# Side-chain preferences of a minibinder against an Rhs family protein

A phenylalanine projects from a helix of the target, an Rhs family protein from Gammaproteobacteria, with tyrosines on one side and strands bearing aliphatic residues on the other. Variants of a 68-residue minibinder were compared at this site. All structures were predicted by computation, and all outcomes came from scoring their interfaces rather than from measurement.

Target sequence: MVSGANGGSRALQVLPEFTNGRKAFEHYAKHSKGVVLGKKGNVKAKPGGADVPEFASYDAYVGAASSFWSPSARKGILEGTRADGSILRFEPSTGYFGVMRNGKISTFFRPDGDGLKYFKDQL

Starting binder sequence: MEIITANVEVYTPKGKKIVRRKDLEVVEKKNGYYIAKDKDGNEWEVLPMIDSEDPIYVALPIKPVIVQ

Predicted structure:
């Protein structure tokens, strides 16, 4: 046990990350820049464009995706768990949606339209 | 000093997206991607895509780049 007293010490908390930098970059490109990266390095426009263009750099996008899972998450965040163990979060105030599996981020973005319905449909 | 050639998406003044190949100077190597700049001082985030005899790089501008 790392901590020795009630409320006095706590274990270090590590926020989740994407599985690897390439997957993180692909998600960043798609959701923040509206760009789909093809297998041979082709670059294509995402239909409908970026859904979280407010994250203007890779570090901003990845930081937001990770901090979305903070223990001090914003008021009103909804969470559910799929049968496969994936954990889903949705924040109604921003429309942000995220998925984590095996301690790694699978995705982070703002679904089009009714984000609450999207969240419920993904459970 | 490292120069790479990357596939980049830029905009025309009328707002059309086009793809170009561009030479970029690598400024910093981070975990899983590079920061690079072009000759006009624009900053790019670069992903090395395919590990082959001819590596492929894809670059995204931090701020939109408009070509004349």
């Amino acid at each position: 046990m790392v901590s020795g007293a009630n409320g006095g010490s706590r274990a270090l908390q590590v926020l989740p990350e994407f599985t690897n930098g390439r997957k993180a970059f692909e998600h960043y490109a798609k959701h923040s820049k509206g760009v789909v990266l093809g297998k041979k390095g082709n670059v294509k426009a995402k239909p409908g464009g970026a859904d979280v263009p407010e994250f203007a750099s890779y570090d901003a996008y990845v930081g937001a995706a990770s901090s979305f899972w903070s223990p001090s998450a914003r008021k009103g965040i909804l969470e559910g768990t799929r049968a496969d163990g994936s954990i889903l979060r949705f924040e109604p105030s921003t429309g942000y949606f995220g998925v984590m599996r095996n301690g790694k981020i699978s995705t982070f973005f703002r679904p089009d339209g009714d984000g609450l319905k999207y969240f419920k449909d993904q459970l | 000093m490292e120069i790479i050639t990357a596939n980049v998406e830029v905009y025309t003044p009328k707002g059309k997206k086009i793809v170009r190949r561009k030479d970029l100077e690598v400024v910093e190597k981070k975990n899983g991607y590079y920061i690079a700049k072009d000759k006009d001082g624009n900053e790019w985030e670069v992903l090395p895509m395919i590990d082959s005899e001819d590596p492929i790089y894809v670059a995204l501008p931090i701020k939109p780049v408009i070509v004349q």

## 1. Glu45 to Arg

Changing binder Glu45 to Arg was predicted to weaken binding. From the fourth strand, the glutamate had packed against target Phe25 and Tyr28 and hydrogen-bonded to Tyr28 and the Tyr58 backbone. Arginine could not be placed reliably, perhaps because it cannot accept such bonds.

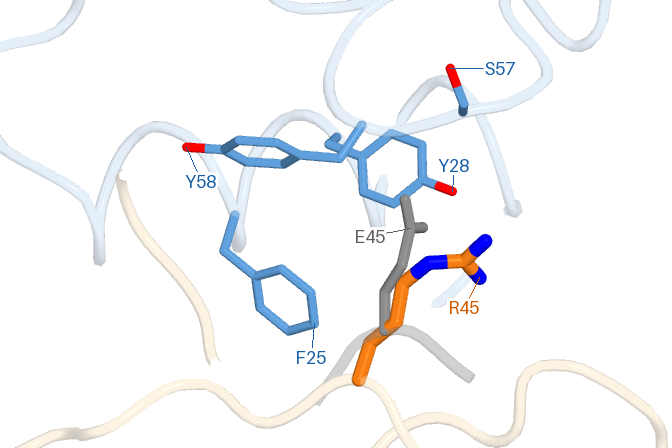
Glu45 to Arg beside target Phe25, Tyr28 and Tyr58, with the old side chain gray, the new one orange and target residues blue. Here and below, any dashes link polar atoms that lie close in one sampled model; the discussion ignores those that don't recur across predictions.

## 2. Val58 to Trp

Val58 to Trp, on the binder's fifth strand, was predicted to be neutral. Valine had touched target Gly41 and Val43; tryptophan kept Gly41, reached Arg22, Phe25, Glu26 and Leu37, and hydrogen-bonded to the Gly38 backbone. Contacts lost by binder Asn7, Met49 and Leu60 may have offset these gains, and valine was retained.

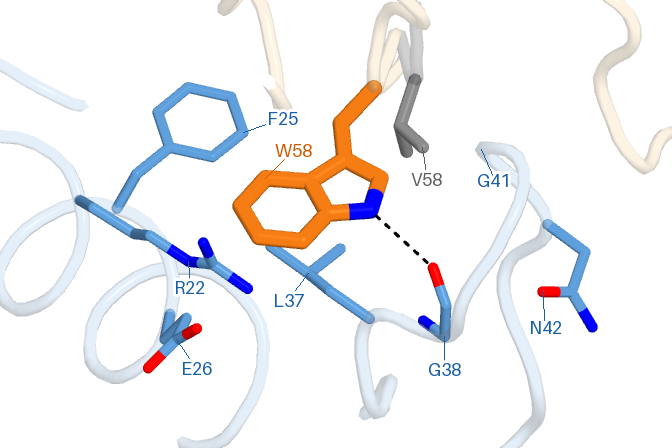
Val58 to Trp among target Arg22, Phe25, Glu26, Leu37, Gly38 and Gly41.

## 3. Glu45 to Ala

The predicted effect of binder Glu45 to Ala was negative. No dependable pose emerged, but a methyl group cannot reproduce the hydrogen bonds to target Tyr28 and Tyr58.

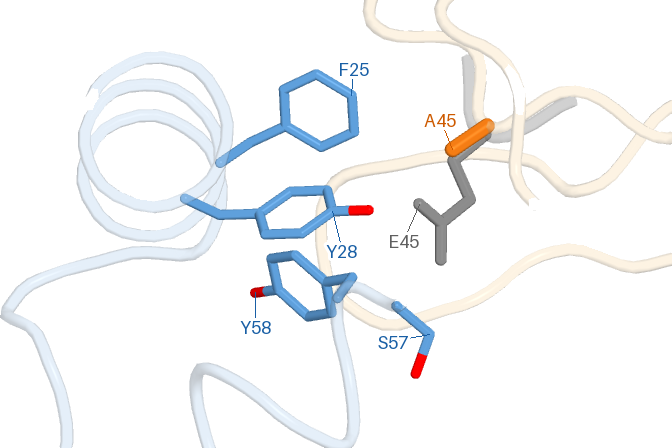
Glu45 to Ala, overlaid on the earlier pose, near target Phe25, Tyr28 and Tyr58.

## 4. Leu60 to Trp

Binder Leu60 to Trp was predicted to be deleterious. This fifth-strand leucine had nestled among target Phe25, Ala29, Lys33 and Val35. The indole may have been too large for that space, although its placement was uncertain.

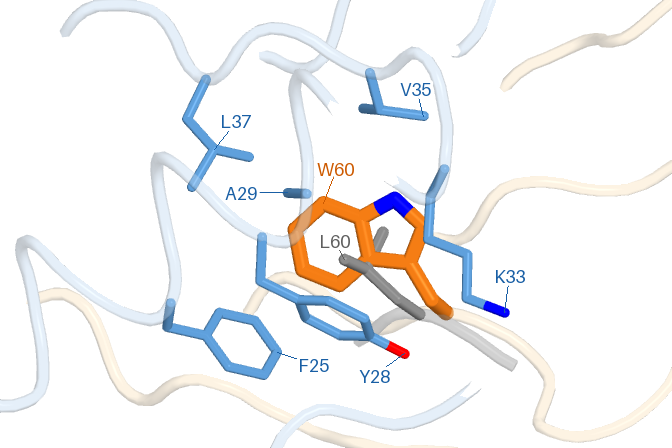
Leu60 to Trp facing target Phe25, Ala29, Lys33 and Val35.

## 5. Glu45 to Tyr

With Glu45 changed to Tyr, the binder was predicted to bind more weakly. Its pose was unresolved; a bulky, neutral phenol presumably substituted poorly for the carboxylate between target Tyr28 and Tyr58.

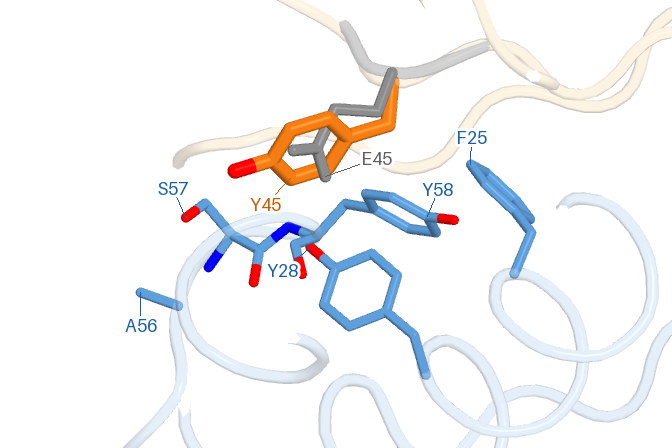
Glu45 to Tyr, overlaid on the earlier pose, near target Phe25, Tyr28 and Tyr58.

## 6. Leu60 to Met

Binder Leu60 to Met was inferior by the score, and the model gave no trustworthy placement. Since methionine is also hydrophobic and similar in size, the surface around target Phe25 and Ala29 may have preferred leucine's branched shape.

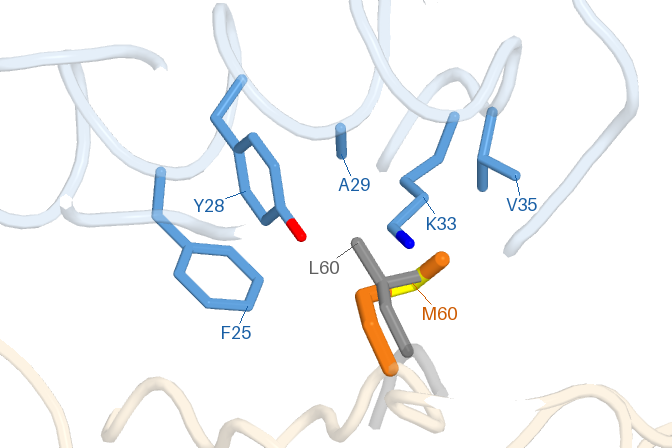
Leu60 to Met facing target Phe25, Ala29, Lys33 and Val35.

## 7. Tyr33 to Thr and Pro61 to Asp

Together, binder Tyr33 to Thr and Pro61 to Asp were predicted to weaken binding. The loop tyrosine had lain against target Phe25 and Tyr58 and hydrogen-bonded to Asp59, while the fifth-strand proline's backbone had bonded to target Lys33. The variant lacked a reliable pose, and neither change could be blamed alone. The starting design remained the running best.

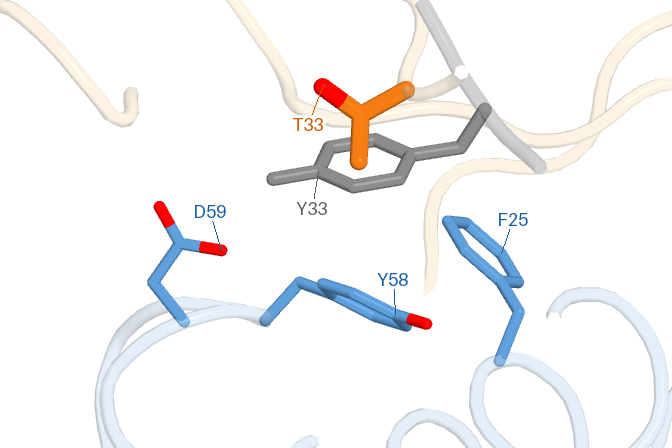
Tyr33 to Thr, overlaid on the earlier pose, near target Phe25, Tyr58 and Asp59.

## 8. Glu45 to Asp

Binder Glu45 to Asp was predicted to strengthen binding greatly, and this variant became the running best. Aspartate preserved the hydrogen bonds to target Tyr28 and the Tyr58 backbone and added packing against Tyr58. Binder Ile62 gained contact with target Ser57, while binder Val58 lost target Val43. Being one methylene shorter, the acid probably made the same bonds with a closer fit.

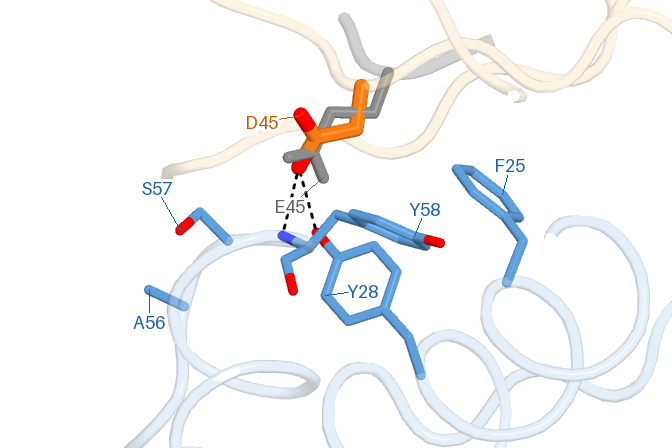
Glu45 to Asp beside target Phe25, Tyr28, Ser57 and Tyr58.

## 9. Ile62 to Ser

Ile62 to Ser, in a binder loop, was predicted to be strongly deleterious. Isoleucine had rested against target Ser57 and bonded through its backbone to Lys33, whereas serine only grazed Tyr28, Ala56 and Ser57. The larger side chain may have held that backbone in position. New contacts from binder Glu9 and Pro61 evidently did not compensate.

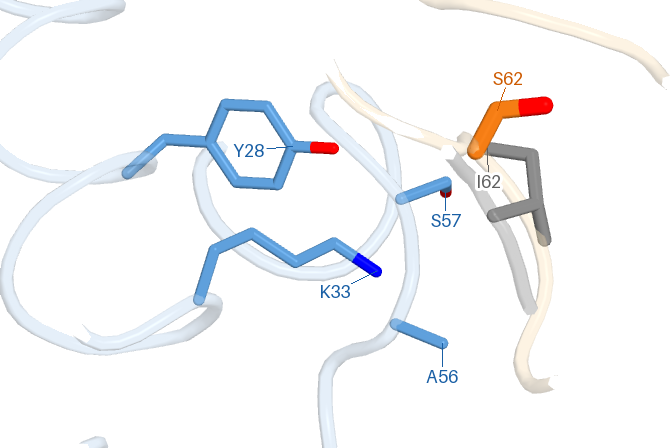
Ile62 to Ser near target Tyr28, Lys33, Ala56 and Ser57.

## 10. Leu60 to Ser

Binder Leu60 to Ser had a large negative predicted effect. Leucine had contacted target Phe25, Tyr28, Ala29, Lys33 and Val35. No firm pose was obtained with serine, which is probably too small and polar to cover that patch.

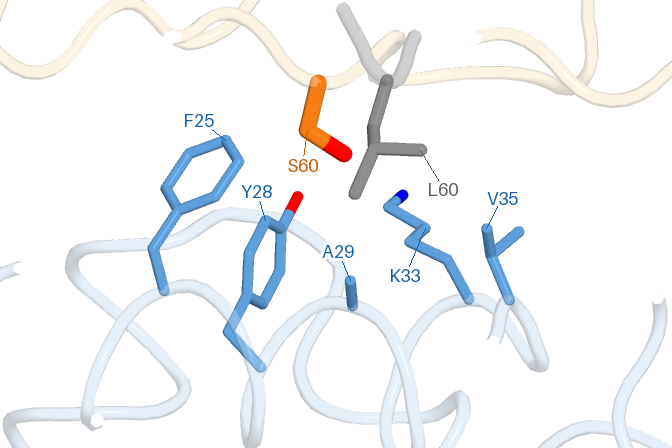
Leu60 to Ser facing target Phe25, Tyr28, Ala29, Lys33 and Val35.

## 11. Val58 to Met

The binder carrying Val58 to Met was predicted to bind more weakly. Methionine kept target Gly41 and added Val43, but binder Val19 lost that same valine and binder Met49 lost target Arg22. As with tryptophan, extra reach seemed to come at the expense of other contacts.

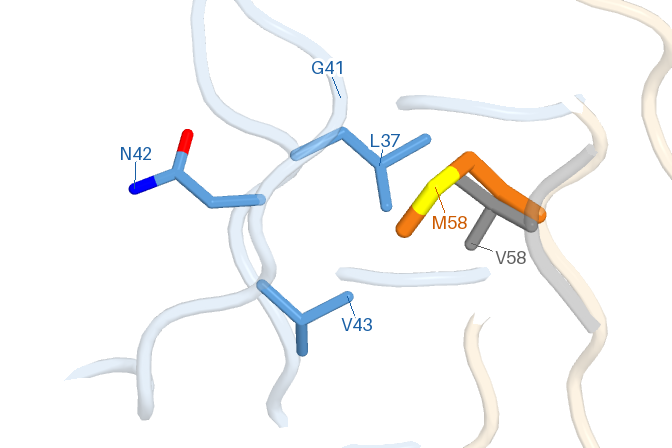
Val58 to Met beside target Leu37, Gly41 and Val43.

## 12. Leu47 to Met and Ile50 to Asn

The paired binder changes Leu47 to Met and Ile50 to Asn were predicted to be beneficial, and both were carried forward. On the fourth strand, methionine met target Gly21 and Phe25 where leucine had met Arg22 and Phe25. Loop residue 50, previously without a steady partner, formed a backbone hydrogen bond to target Arg22. The gain came although binder Lys30 and Tyr33 lost their bonds to target Asp59, and it could not be assigned to either change alone.

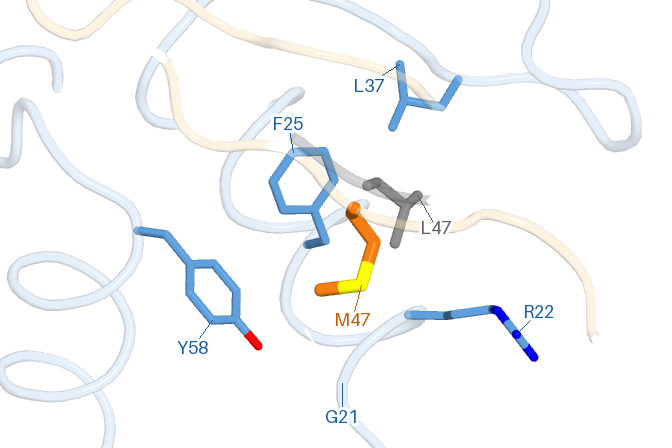
Leu47 to Met beside target Gly21, Arg22 and Phe25.

## 13. Glu9 to Leu

With Glu9 changed to Leu on its first strand, the binder was predicted to bind much more tightly and became the running best. Both side chains touched target Val35, but leucine plausibly suited it better by covering a nonpolar surface without burying a charge. Binder Lys17 also gained contacts with target Gly34 and Val35.

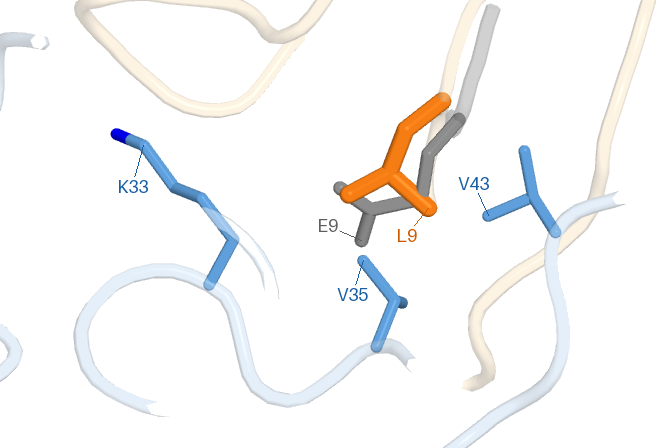
Glu9 to Leu near target Lys33, Val35 and Val43.

## 14. Lys17 to Ser

Lys17 to Ser, on the binder's second strand, was predicted to be neutral and was not kept. Lysine had lain across target Gly34, Val35 and Ala45, while serine scarcely reached the latter two, suggesting that this packing contributed little.

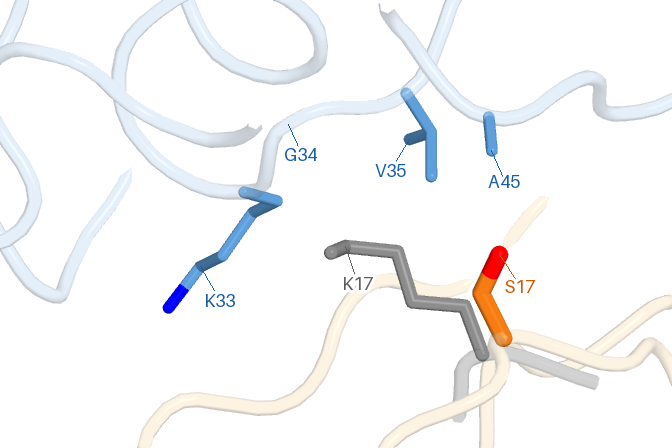
Lys17 to Ser near target Gly34, Val35 and Ala45.

## 15. Asn7 to Tyr

Binder Asn7 to Tyr left predicted binding essentially unchanged, so asparagine stayed. Its hydrogen bond from the first strand to the target Gly41 backbone gave way to glancing contact with Lys40 and Gly41, and thus appeared dispensable.

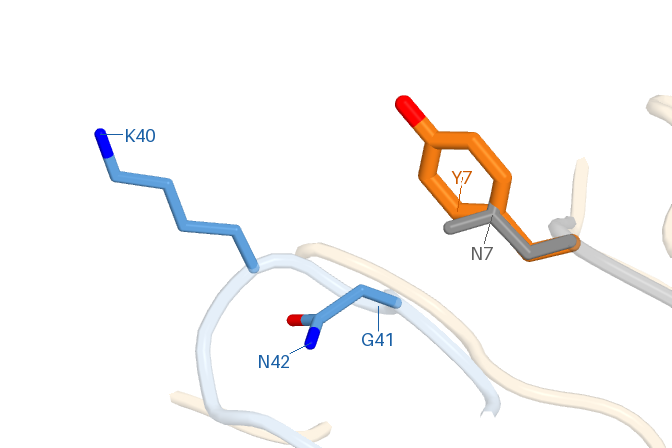
Asn7 to Tyr near target Lys40, Gly41 and Asn42.

## 16. Asn50 to Asp and Ile56 to Thr

The combined predicted effect of Asn50 to Asp and Ile56 to Thr, both at binder loop positions, was neutral, and neither was adopted. Residue 50 still bonded to target Arg22 through its backbone, and residue 56 still touched target Lys40. Neither contact seemed to require the previous side chain.

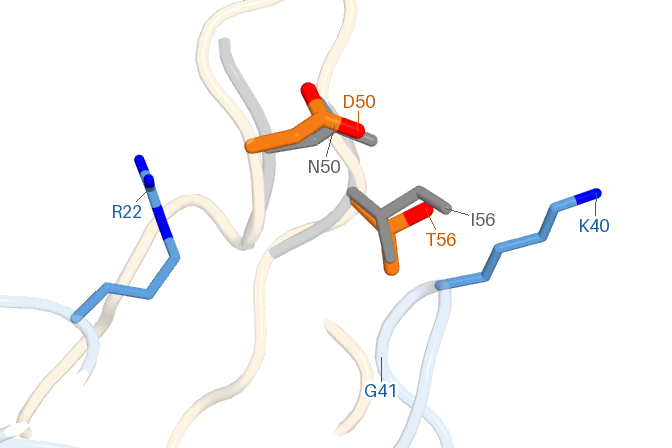
Asn50 to Asp and Ile56 to Thr with target Arg22, Lys40 and Gly41.

## 17. Lys17 to Val

Binder Lys17 to Val was comparable to the running best by the score and did not replace it. Valine kept target Val35 and Ala45 but lost Gly34, again suggesting a tolerant position.

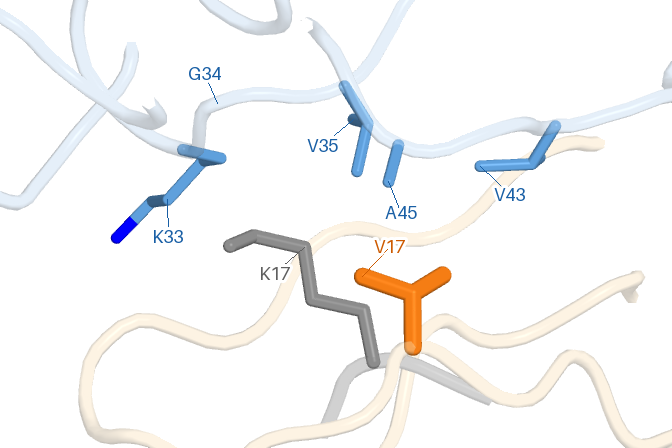
Lys17 to Val near target Gly34, Val35 and Ala45.

## 18. Asp45 to Leu

Binder Asp45 to Leu was predicted to weaken binding sharply. Leucine packed against target Phe25 and Tyr58 but could not hydrogen-bond to either tyrosine, and the backbone bonds from binder Pro61 and Ile62 to target Lys33 also disappeared. Hydrophobic contact apparently could not replace this polar anchor.

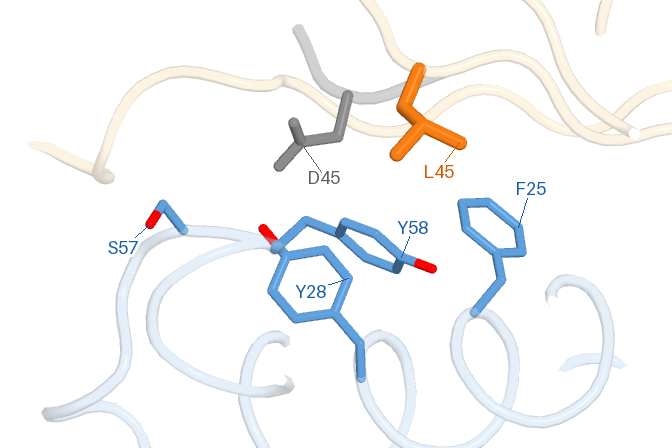
Asp45 to Leu beside target Phe25, Tyr28 and Tyr58.

## 19. Asp45 to Trp

Binder Asp45 to Trp was far inferior by the score. The pose was indeterminate, but losing the carboxylate and crowding target Tyr28 and Tyr58 were plausible causes.

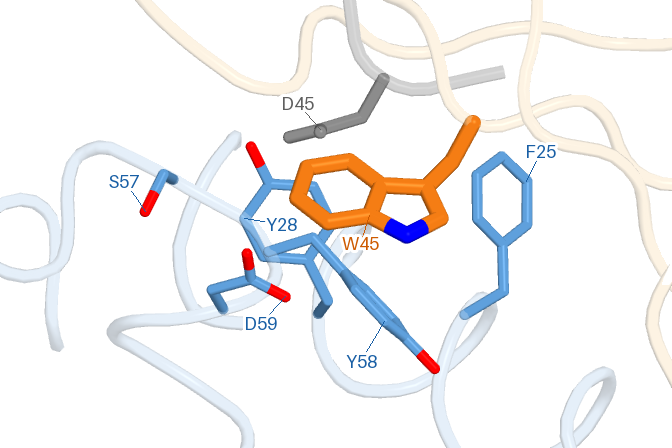
Asp45 to Trp beside target Phe25, Tyr28, Tyr58 and Asp59.

## The final design and the preferences of the site

The best design overall combined Glu45 to Asp, Leu47 to Met, Ile50 to Asn and Glu9 to Leu. Its interface was modelled with confidence, and it was predicted to bind far more tightly than the start.

Final binder sequence: MEIITANVLVYTPKGKKIVRRKDLEVVEKKNGYYIAKDKDGNEWDVMPMNDSEDPIYVALPIKPVIVQ

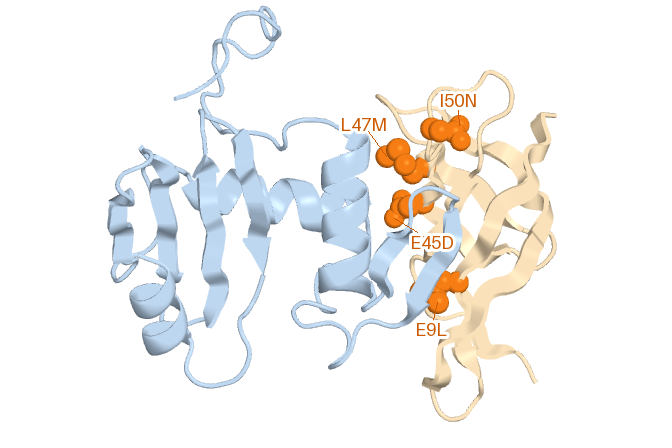
The final complex, with the target pale blue, the binder pale orange and side chains differing from the start as orange spheres.

The predictions favored a short carboxylate at binder position 45, hydrogen-bonded to target Tyr28 and the Tyr58 backbone. They also favored branched hydrophobic binder residues: Leu60 against the target helix at Phe25 and Ala29, Leu9 on target Val35, and Ile62 beside target Ser57, with its backbone bonded to Lys33. Binder Met47 and Asn50 were favored as a pair near target Arg22, which also formed a salt bridge with binder Asp51.

Binder positions 7, 17 and 56 tolerated the changes tried, and enlarging Val58 brought no predicted benefit. By these predictions, a design should avoid non-acidic residues at position 45, glutamate at 9, serine at 62, and bulkier, unbranched or small polar replacements for Leu60.